# Editing a nanobody against a DUF3551 domain-containing protein

Target, DUF3551 domain-containing protein: MSNPMTRFRAAGVVLAALAGLGIAPAPGASAEQAAATGYMHLCRNNNGTACTAYSPAGACRPMAPAVFKSAINGSNQGQYVYPSHNCQGPGRYLPPSAHVNDYTIRSYRHS

Starting nanobody, numbered sequentially along the chain: QVQLQESGGGLVQAGGSLRLSCAASGNISALRDAGWYRQAPGKEREFVAAIYRGGITVYADSVKGRFTISRDNAKNTVYLQMNSLKPEDTAVYYCASSFFRYWGQGTQVTVSS

The predicted pose of the binder on its target:
Amino acid sequence: MSNPMTRFRAAGVVLAALAGLGIAPAPGASAEQAAATGYMHLCRNNNGTACTAYSPAGACRPMAPAVFKSAINGSNQGQYVYPSHNCQGPGRYLPPSAHVNDYTIRSYRHS
Amino acid sequence: QVQLQESGGGLVQAGGSLRLSCAASGNISALRDAGWYRQAPGKEREFVAAIYRGGITVYADSVKGRFTISRDNAKNTVYLQMNSLKPEDTAVYYCASSFFRYWGQGTQVTVSS
Repeated sequence: MSNPMTRFRAAGVVLAALAGLGIAPAPGASAEQAAATGYMHLCRNNNGTACTAYSPAGACRPMAPAVFKSAINGSNQGQYVYPSHNCQGPGRYLPPSAHVNDYTIRSYRHS
Repeated sequence: QVQLQESGGGLVQAGGSLRLSCAASGNISALRDAGWYRQAPGKEREFVAAIYRGGITVYADSVKGRFTISRDNAKNTVYLQMNSLKPEDTAVYYCASSFFRYWGQGTQVTVSS
């Protein structure tokens, strides 16, 4: 029998998130993709709270005008987070399950 | 392999509480990263809550302040305490672990007005 995750084609990504509360839908992610990969949690506070769930990125994903102060990689993919707007310069690698506190994030990408 | 079994669902009136459990058989590390998702009929599956390594918890805004995720490593079990339930919380609730490698079969929660 196939992996039950393949049955979630129609499930919405974070598009069911409440608009205007700092929750943004995952850019371009399908429900099927979110079910297969997990989420990056980008958090407005520096301590891993007030987070919005995004799909893990492939290419660089700028988040402007949003600015985050911590992150939790709840996905099964390695990710880099950056204080720069376009994944330029020094960044921080987050393997699956890793987090970073007190770190400004303006963009992220696949490792 | 690892199997996940959800329990604790049922019918409850609005304002009530339920505690969902997700028990893992097999490797205890399977619940090191675990979460709850839900899907209402005709709607897309949505993230509810997760607990990650180091005890870090994350909640969807729609449940924050009402739901609490926790883990009991001795029982190899993750819980979702759901308080102040609303009809909008009606859904099948699924436990997932190890970056969505393992999923349970779901447990129905129905909140009547």

Every structure and binding verdict here came from computation rather than experiment.

## Mutant 1: Y52Q

Following Y52Q, the target was predicted to be bound worse than by the starting design, the first incumbent. The edit replaced an aromatic ring in CDR2 with a flexible amide. Neither sequence had a reliable pose on the target, so no contact could explain the loss.

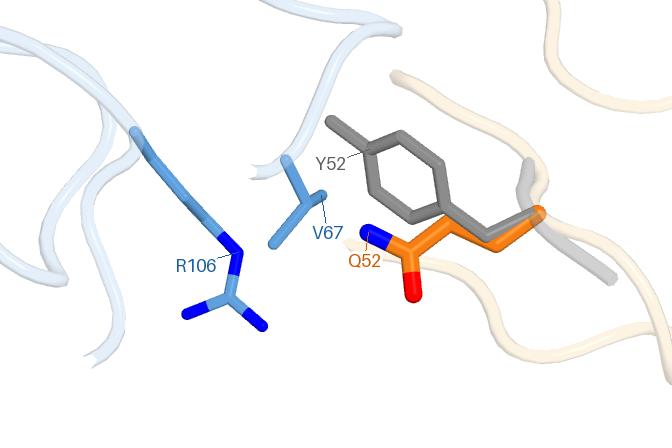
Y52Q near target V67 and R106, with the old binder laid onto the new pose, the old side chain gray, the new one orange and target residues blue. Each close-up shows one of several predicted models, with close polar atoms joined by dashes; the text counts only contacts that most of the models share.

## Mutant 2: Y52F

Against the target, Y52F made for a worse predicted binder. Phenylalanine kept the ring and removed only the hydroxyl. Both edits at this position had lost that group, which suggested that it mattered, although the uncertain poses identified no partner for it. Y52 stayed.

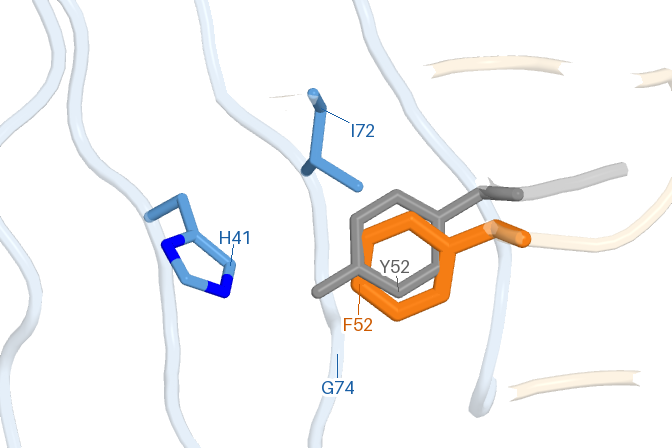
Y52F with target H41, I72 and G74.

## Mutant 3: V58R

The sequence containing V58R was modelled to bind the target more loosely than the incumbent and was dropped. A small, branched hydrophobic side chain in CDR2 became long and positively charged. Neither version docked convincingly enough to show whether size or charge was responsible.

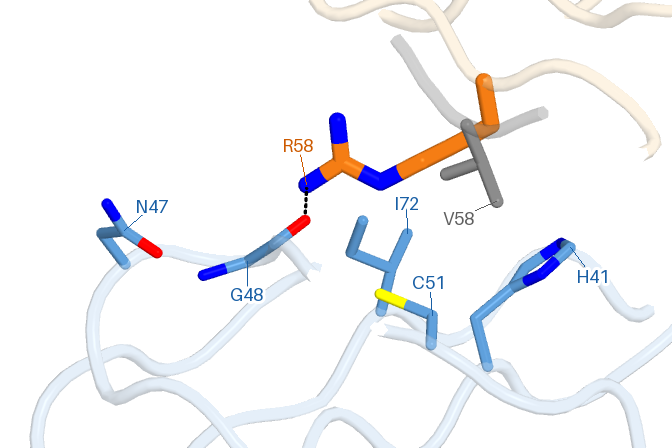
V58R with target H41, N47, G48, C51 and I72.

## Mutant 4: V58N

The computed outcome of V58N for engagement of the target was a loss, and V58 was retained. Asparagine is polar but close to valine in size. Taken with the arginine result, this hinted that the position disliked polarity, though there was still no dependable pose to check against.

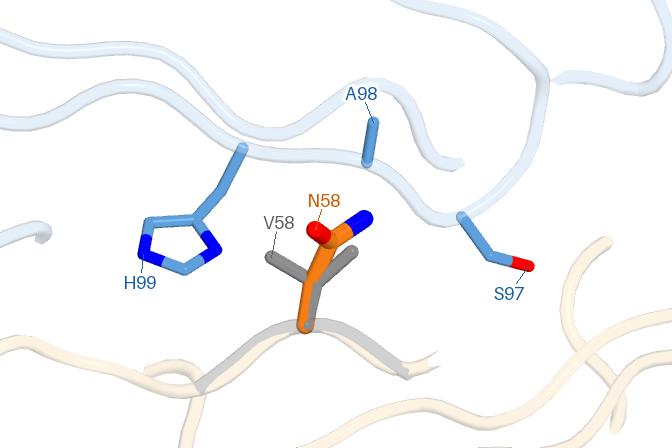
V58N near target S97, A98 and H99, with the old binder laid onto the new pose.

## Mutant 5: F99H

For the F99H mutant, the predicted verdict was a roughly equivalent binder. Histidine put a smaller, more polar ring into CDR3, and the nanobody's placement remained unresolved. The incumbent kept F99.

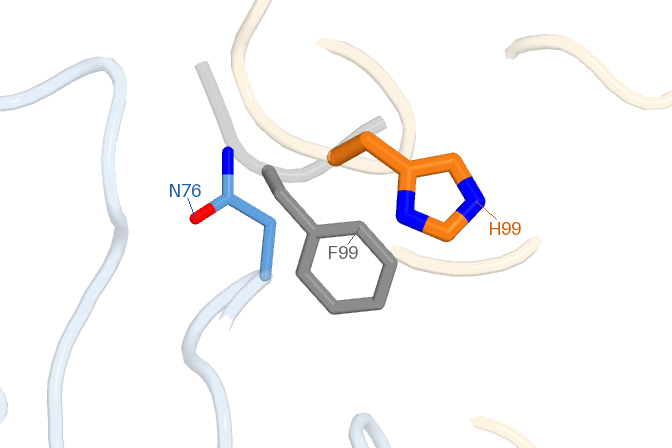
F99H near target N76, with the old binder laid onto the new pose.

## Mutant 6: V58Y+F100Y

V58Y+F100Y appeared to impair predicted binding to the target. The pair introduced a large ring in CDR2 and added a hydroxyl to a ring in CDR3. With simultaneous edits and no trustworthy pose, the loss could not be assigned to either, and neither was kept.

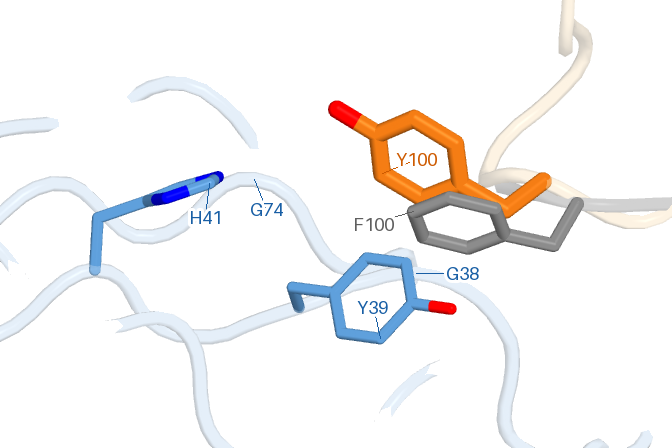
F100Y near target G38, Y39, H41 and G74, with the old binder laid onto the new pose.

## Mutant 7: F99P

Following F99P, the target was expected to be bound about as well as by the incumbent, which stayed. Proline removed the aromatic ring and the backbone NH and restricted the loop. Since neither sequence had a settled pose, this tolerance said little about what a formed interface would need.

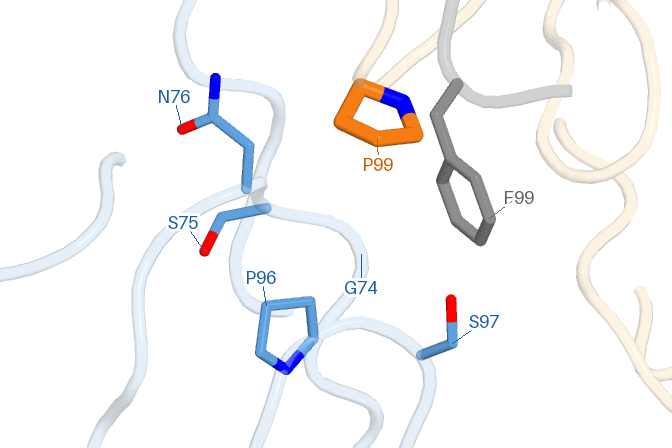
F99P with target G74, S75, N76, P96 and S97.

## Mutant 8: V58Y

On its own, V58Y made for a worse predicted binder and was discarded. It therefore did not need F100Y to cause a loss. The pose was again uncertain, but valine had now outranked arginine, asparagine and tyrosine, consistent with a preference for a compact hydrophobic side chain.

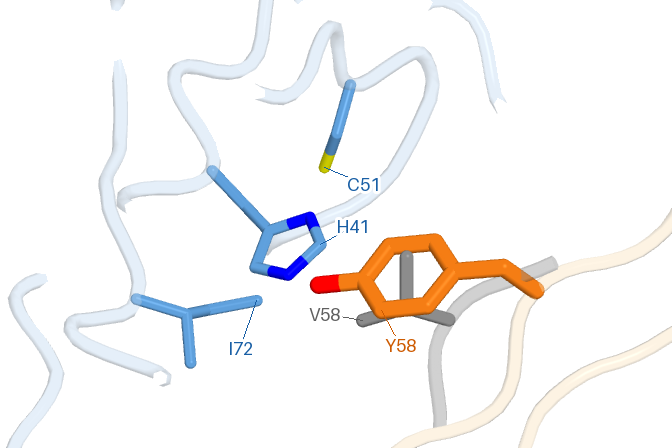
V58Y with target H41, C51 and I72.

## Mutant 9: I56M+F100T

The sequence containing I56M+F100T was predicted to bind the target far more tightly and became the incumbent. A well-defined pose emerged where there had been none. In CDR2, M56 lay against target I72 and H99. In CDR3, T100 hydrogen-bonded to the backbone of target G38 and rested on target Y39.

Threonine carries its hydroxyl close to the main chain, so it plausibly let the loop approach the target backbone and bond where a bulky phenyl ring could not. Methionine offered a flexible hydrophobic surface suited to target I72. This mutant alone could not divide the credit between the edits.

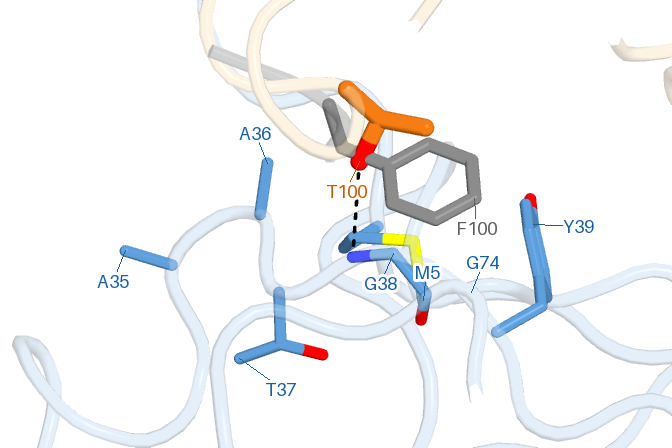
F100T with target M5, A35, A36, T37, G38, Y39 and G74.

## Mutant 10: F99Y+R101E

The computed outcome of F99Y+R101E was a large loss of engagement. In the incumbent, F99 formed a backbone-to-backbone hydrogen bond with target G38 and nestled against target G74, S75, N76 and P96, while binder R101 only grazed target A36. The mutant no longer had a reliable pose. The added hydroxyl might have crowded the ring's site, or the charge reversal might have disturbed the loop. Both edits were dropped.

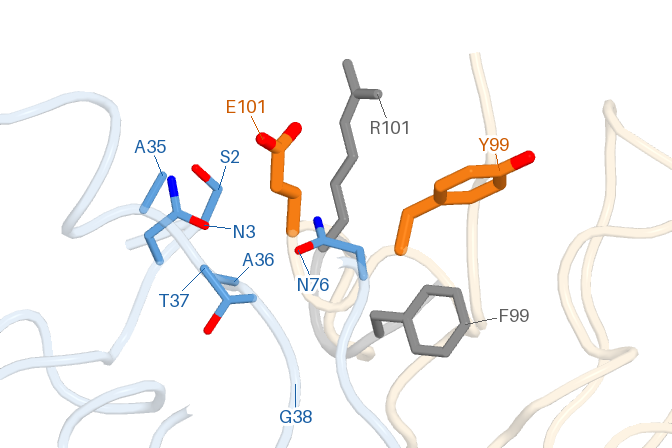
F99Y+R101E laid onto the earlier design's pose, near target residues including A36, T37, G38 and N76.

## Mutant 11: G55D

For the G55D mutant, the modelled verdict was an essentially equivalent binder. Neither glycine nor aspartate at this CDR2 position held a steady contact with the target, which probably explained why the charge was tolerated. The pose shifted and binder R53 came to rest on target S97, without a net benefit. G55 stayed.

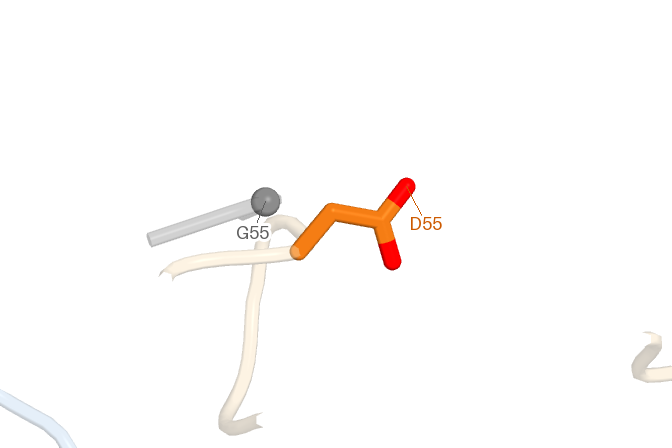
G55D, with no target residue close enough to be drawn.

## Mutant 12: S98G

S98G appeared to improve predicted binding to the target and joined I56M+F100T in the incumbent. This CDR3 position made no stable target contact before or after. The pose moved and binder R53 met target S97, but G55D had produced that same contact without a gain, so the contacts did not explain the result. One possibility was that glycine's backbone freedom helped the neighbouring F99 and T100 settle.

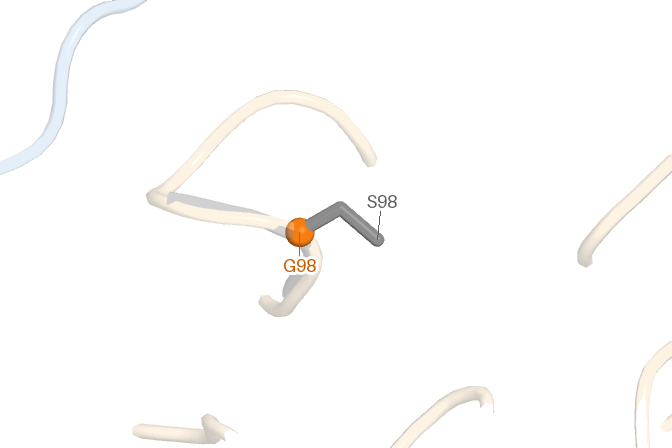
S98G, with no target residue near enough to be shown.

## Mutant 13: Y59D+F99I

Following Y59D+F99I, the target was predicted to be bound worse than by the incumbent, and the pair was rejected. Binder Y59 had only brushed target C51, and D59 made no lasting contact. Binder I99 still covered target G74, S75, N76 and P96 and also reached S97, but the backbone hydrogen bond to target G38 was gone.

The pose shifted as well. Binder V58 lost target C51 and I72, and framework F47 replaced Y37 against target Y39. New hydrogen bonds, from the binder's R53 backbone to target S97 and from T100 to the backbone of target A35, evidently did not compensate. Either edit could have driven the rearrangement.

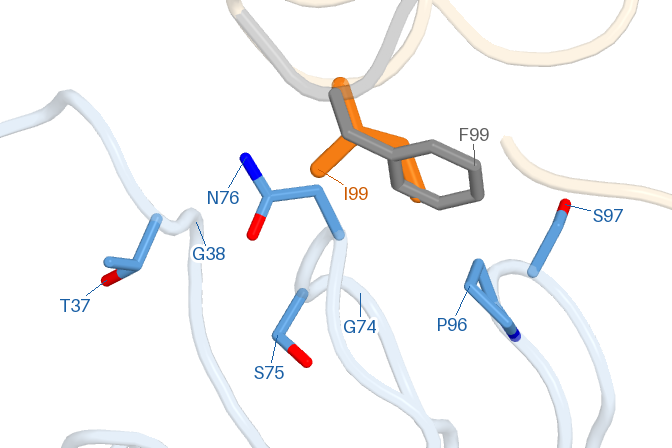
F99I near target G38, G74, S75, N76, P96 and S97, with the old binder laid onto the new pose.

## Mutant 14: F99R

Against the target, F99R made for a far worse predicted binder and was not kept. Phenylalanine's backbone bond to target G38 and its packing on target G74, S75, N76 and P96 gave way to an undetermined pose. As a single edit, this showed that position 99 mattered in the formed interface. A flat, neutral ring probably suited the glycine and proline surface better than a flexible, charged chain.

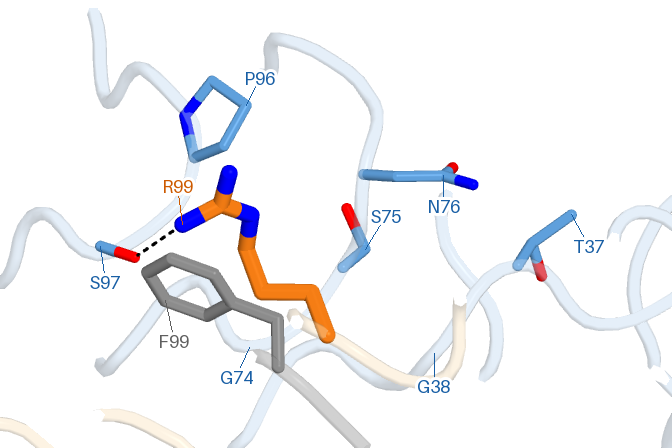
F99R with target T37, G38, G74, S75, N76, P96 and S97.

## Mutant 15: M56I

The sequence containing M56I was computed to bind the target more tightly and became the incumbent. The edit restored the starting residue, which touched target I72 and H99 just as methionine had. The partners alone thus gave no explanation, though the stiffer, branched isoleucine may have fitted them at a lower cost in mobility. The reversal also pointed to F100T as the source of the large gain in mutant 9.

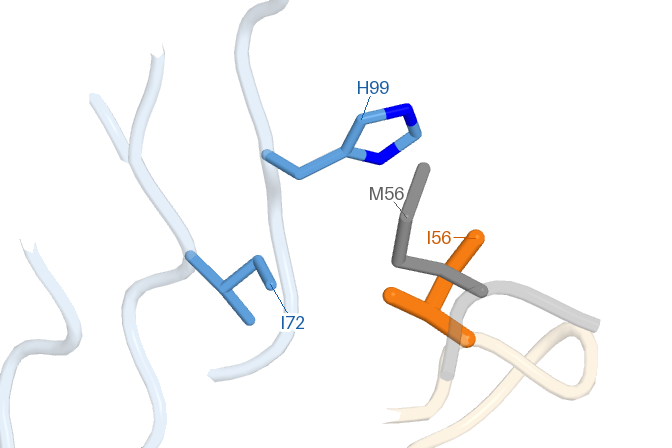
M56I with target I72 and H99.

## Mutant 16: Y59W+F99G

The predicted outcome of Y59W+F99G for engagement was a large loss, and the incumbent stood. Binder Y59 had made only glancing contact with target C51, whereas F99 had bonded to target G38 and covered the patch around G74 and P96. The mutant could not be placed with confidence. Removing the F99 ring was a plausible cause, but the bulkier tryptophan was not tested separately.

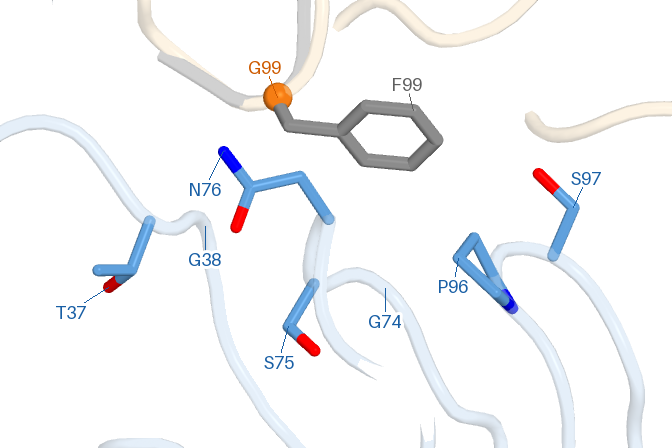
F99G laid onto the earlier design's pose, near target G38, G74, S75, N76 and P96.

## Mutant 17: I56R+F99W

For the I56R+F99W mutant, the computed verdict was a severely impaired binder. The incumbent's I56 had leaned on target I72 and H99, and its F99 on the patch around target G74 and P96, but no credible pose survived the edits. Arginine brought charge to a largely hydrophobic contact, and tryptophan may have been too large for the phenylalanine site. Their effects could not be separated, and neither was carried forward.

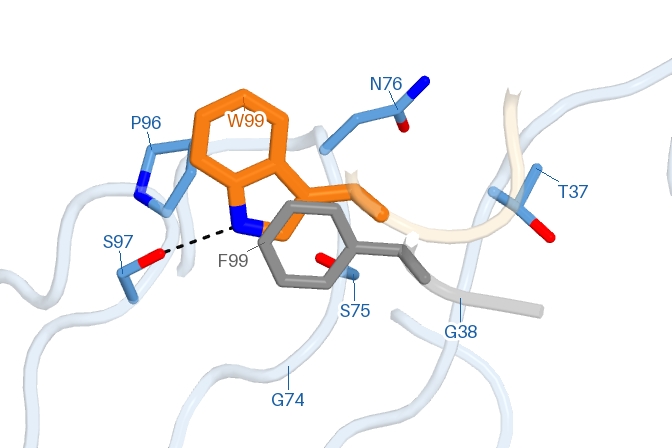
F99W with target T37, G38, G74, S75, N76, P96 and S97.

## What the target wanted from a binder

The best design was mutant 15, which differed from the start by S98G+F100T. It had a confidently modelled interface and was predicted to bind far better than the starting nanobody.

Final sequence: QVQLQESGGGLVQAGGSLRLSCAASGNISALRDAGWYRQAPGKEREFVAAIYRGGITVYADSVKGRFTISRDNAKNTVYLQMNSLKPEDTAVYYCASGFTRYWGQGTQVTVSS

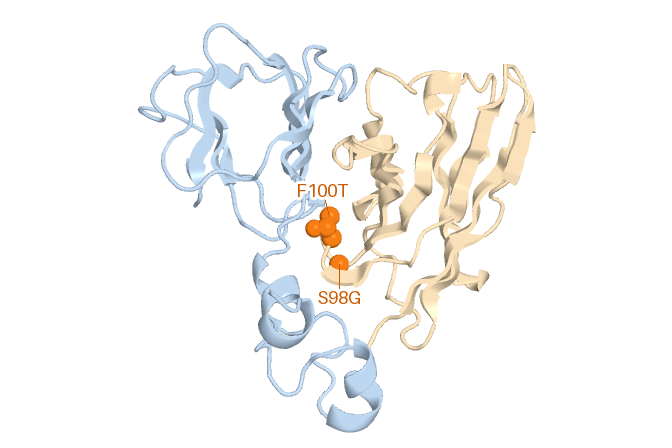
The whole final complex, with the target pale blue, the binder pale orange and the side chains that differ from the start as orange spheres.

In CDR3, the predictions favored a loop hydrogen-bonded to the backbone of target G38 through both F99 and T100. Position 99 did best with a plain phenyl ring against target G74, S75, N76 and P96, and position 100 with a small, hydroxyl-bearing threonine beside target Y39. Glycine was preferred to serine at 98, perhaps for loop shape, since it made no steady contact itself.

In CDR2, they favored branched hydrophobic side chains: I56 against target I72 and H99, and V58 against target H41, C51 and I72. Binder Y52 hydrogen-bonded to target H41 and packed against H41, I72 and G74, which offered a likely reason why both glutamine and phenylalanine had fallen short. Binder R53 on target S97, and framework Y37 and F47 on target Y39 and H41 respectively, completed the interface but were never edited.

The predictions disfavored replacing the tyrosine at 52, polar or bulky residues at 58, and arginine at 99, although the evidence for 52 and 58 came from designs without a reliable pose. Once the interface had formed, every mutant that replaced F99 ranked lower, but only F99R tested that position alone.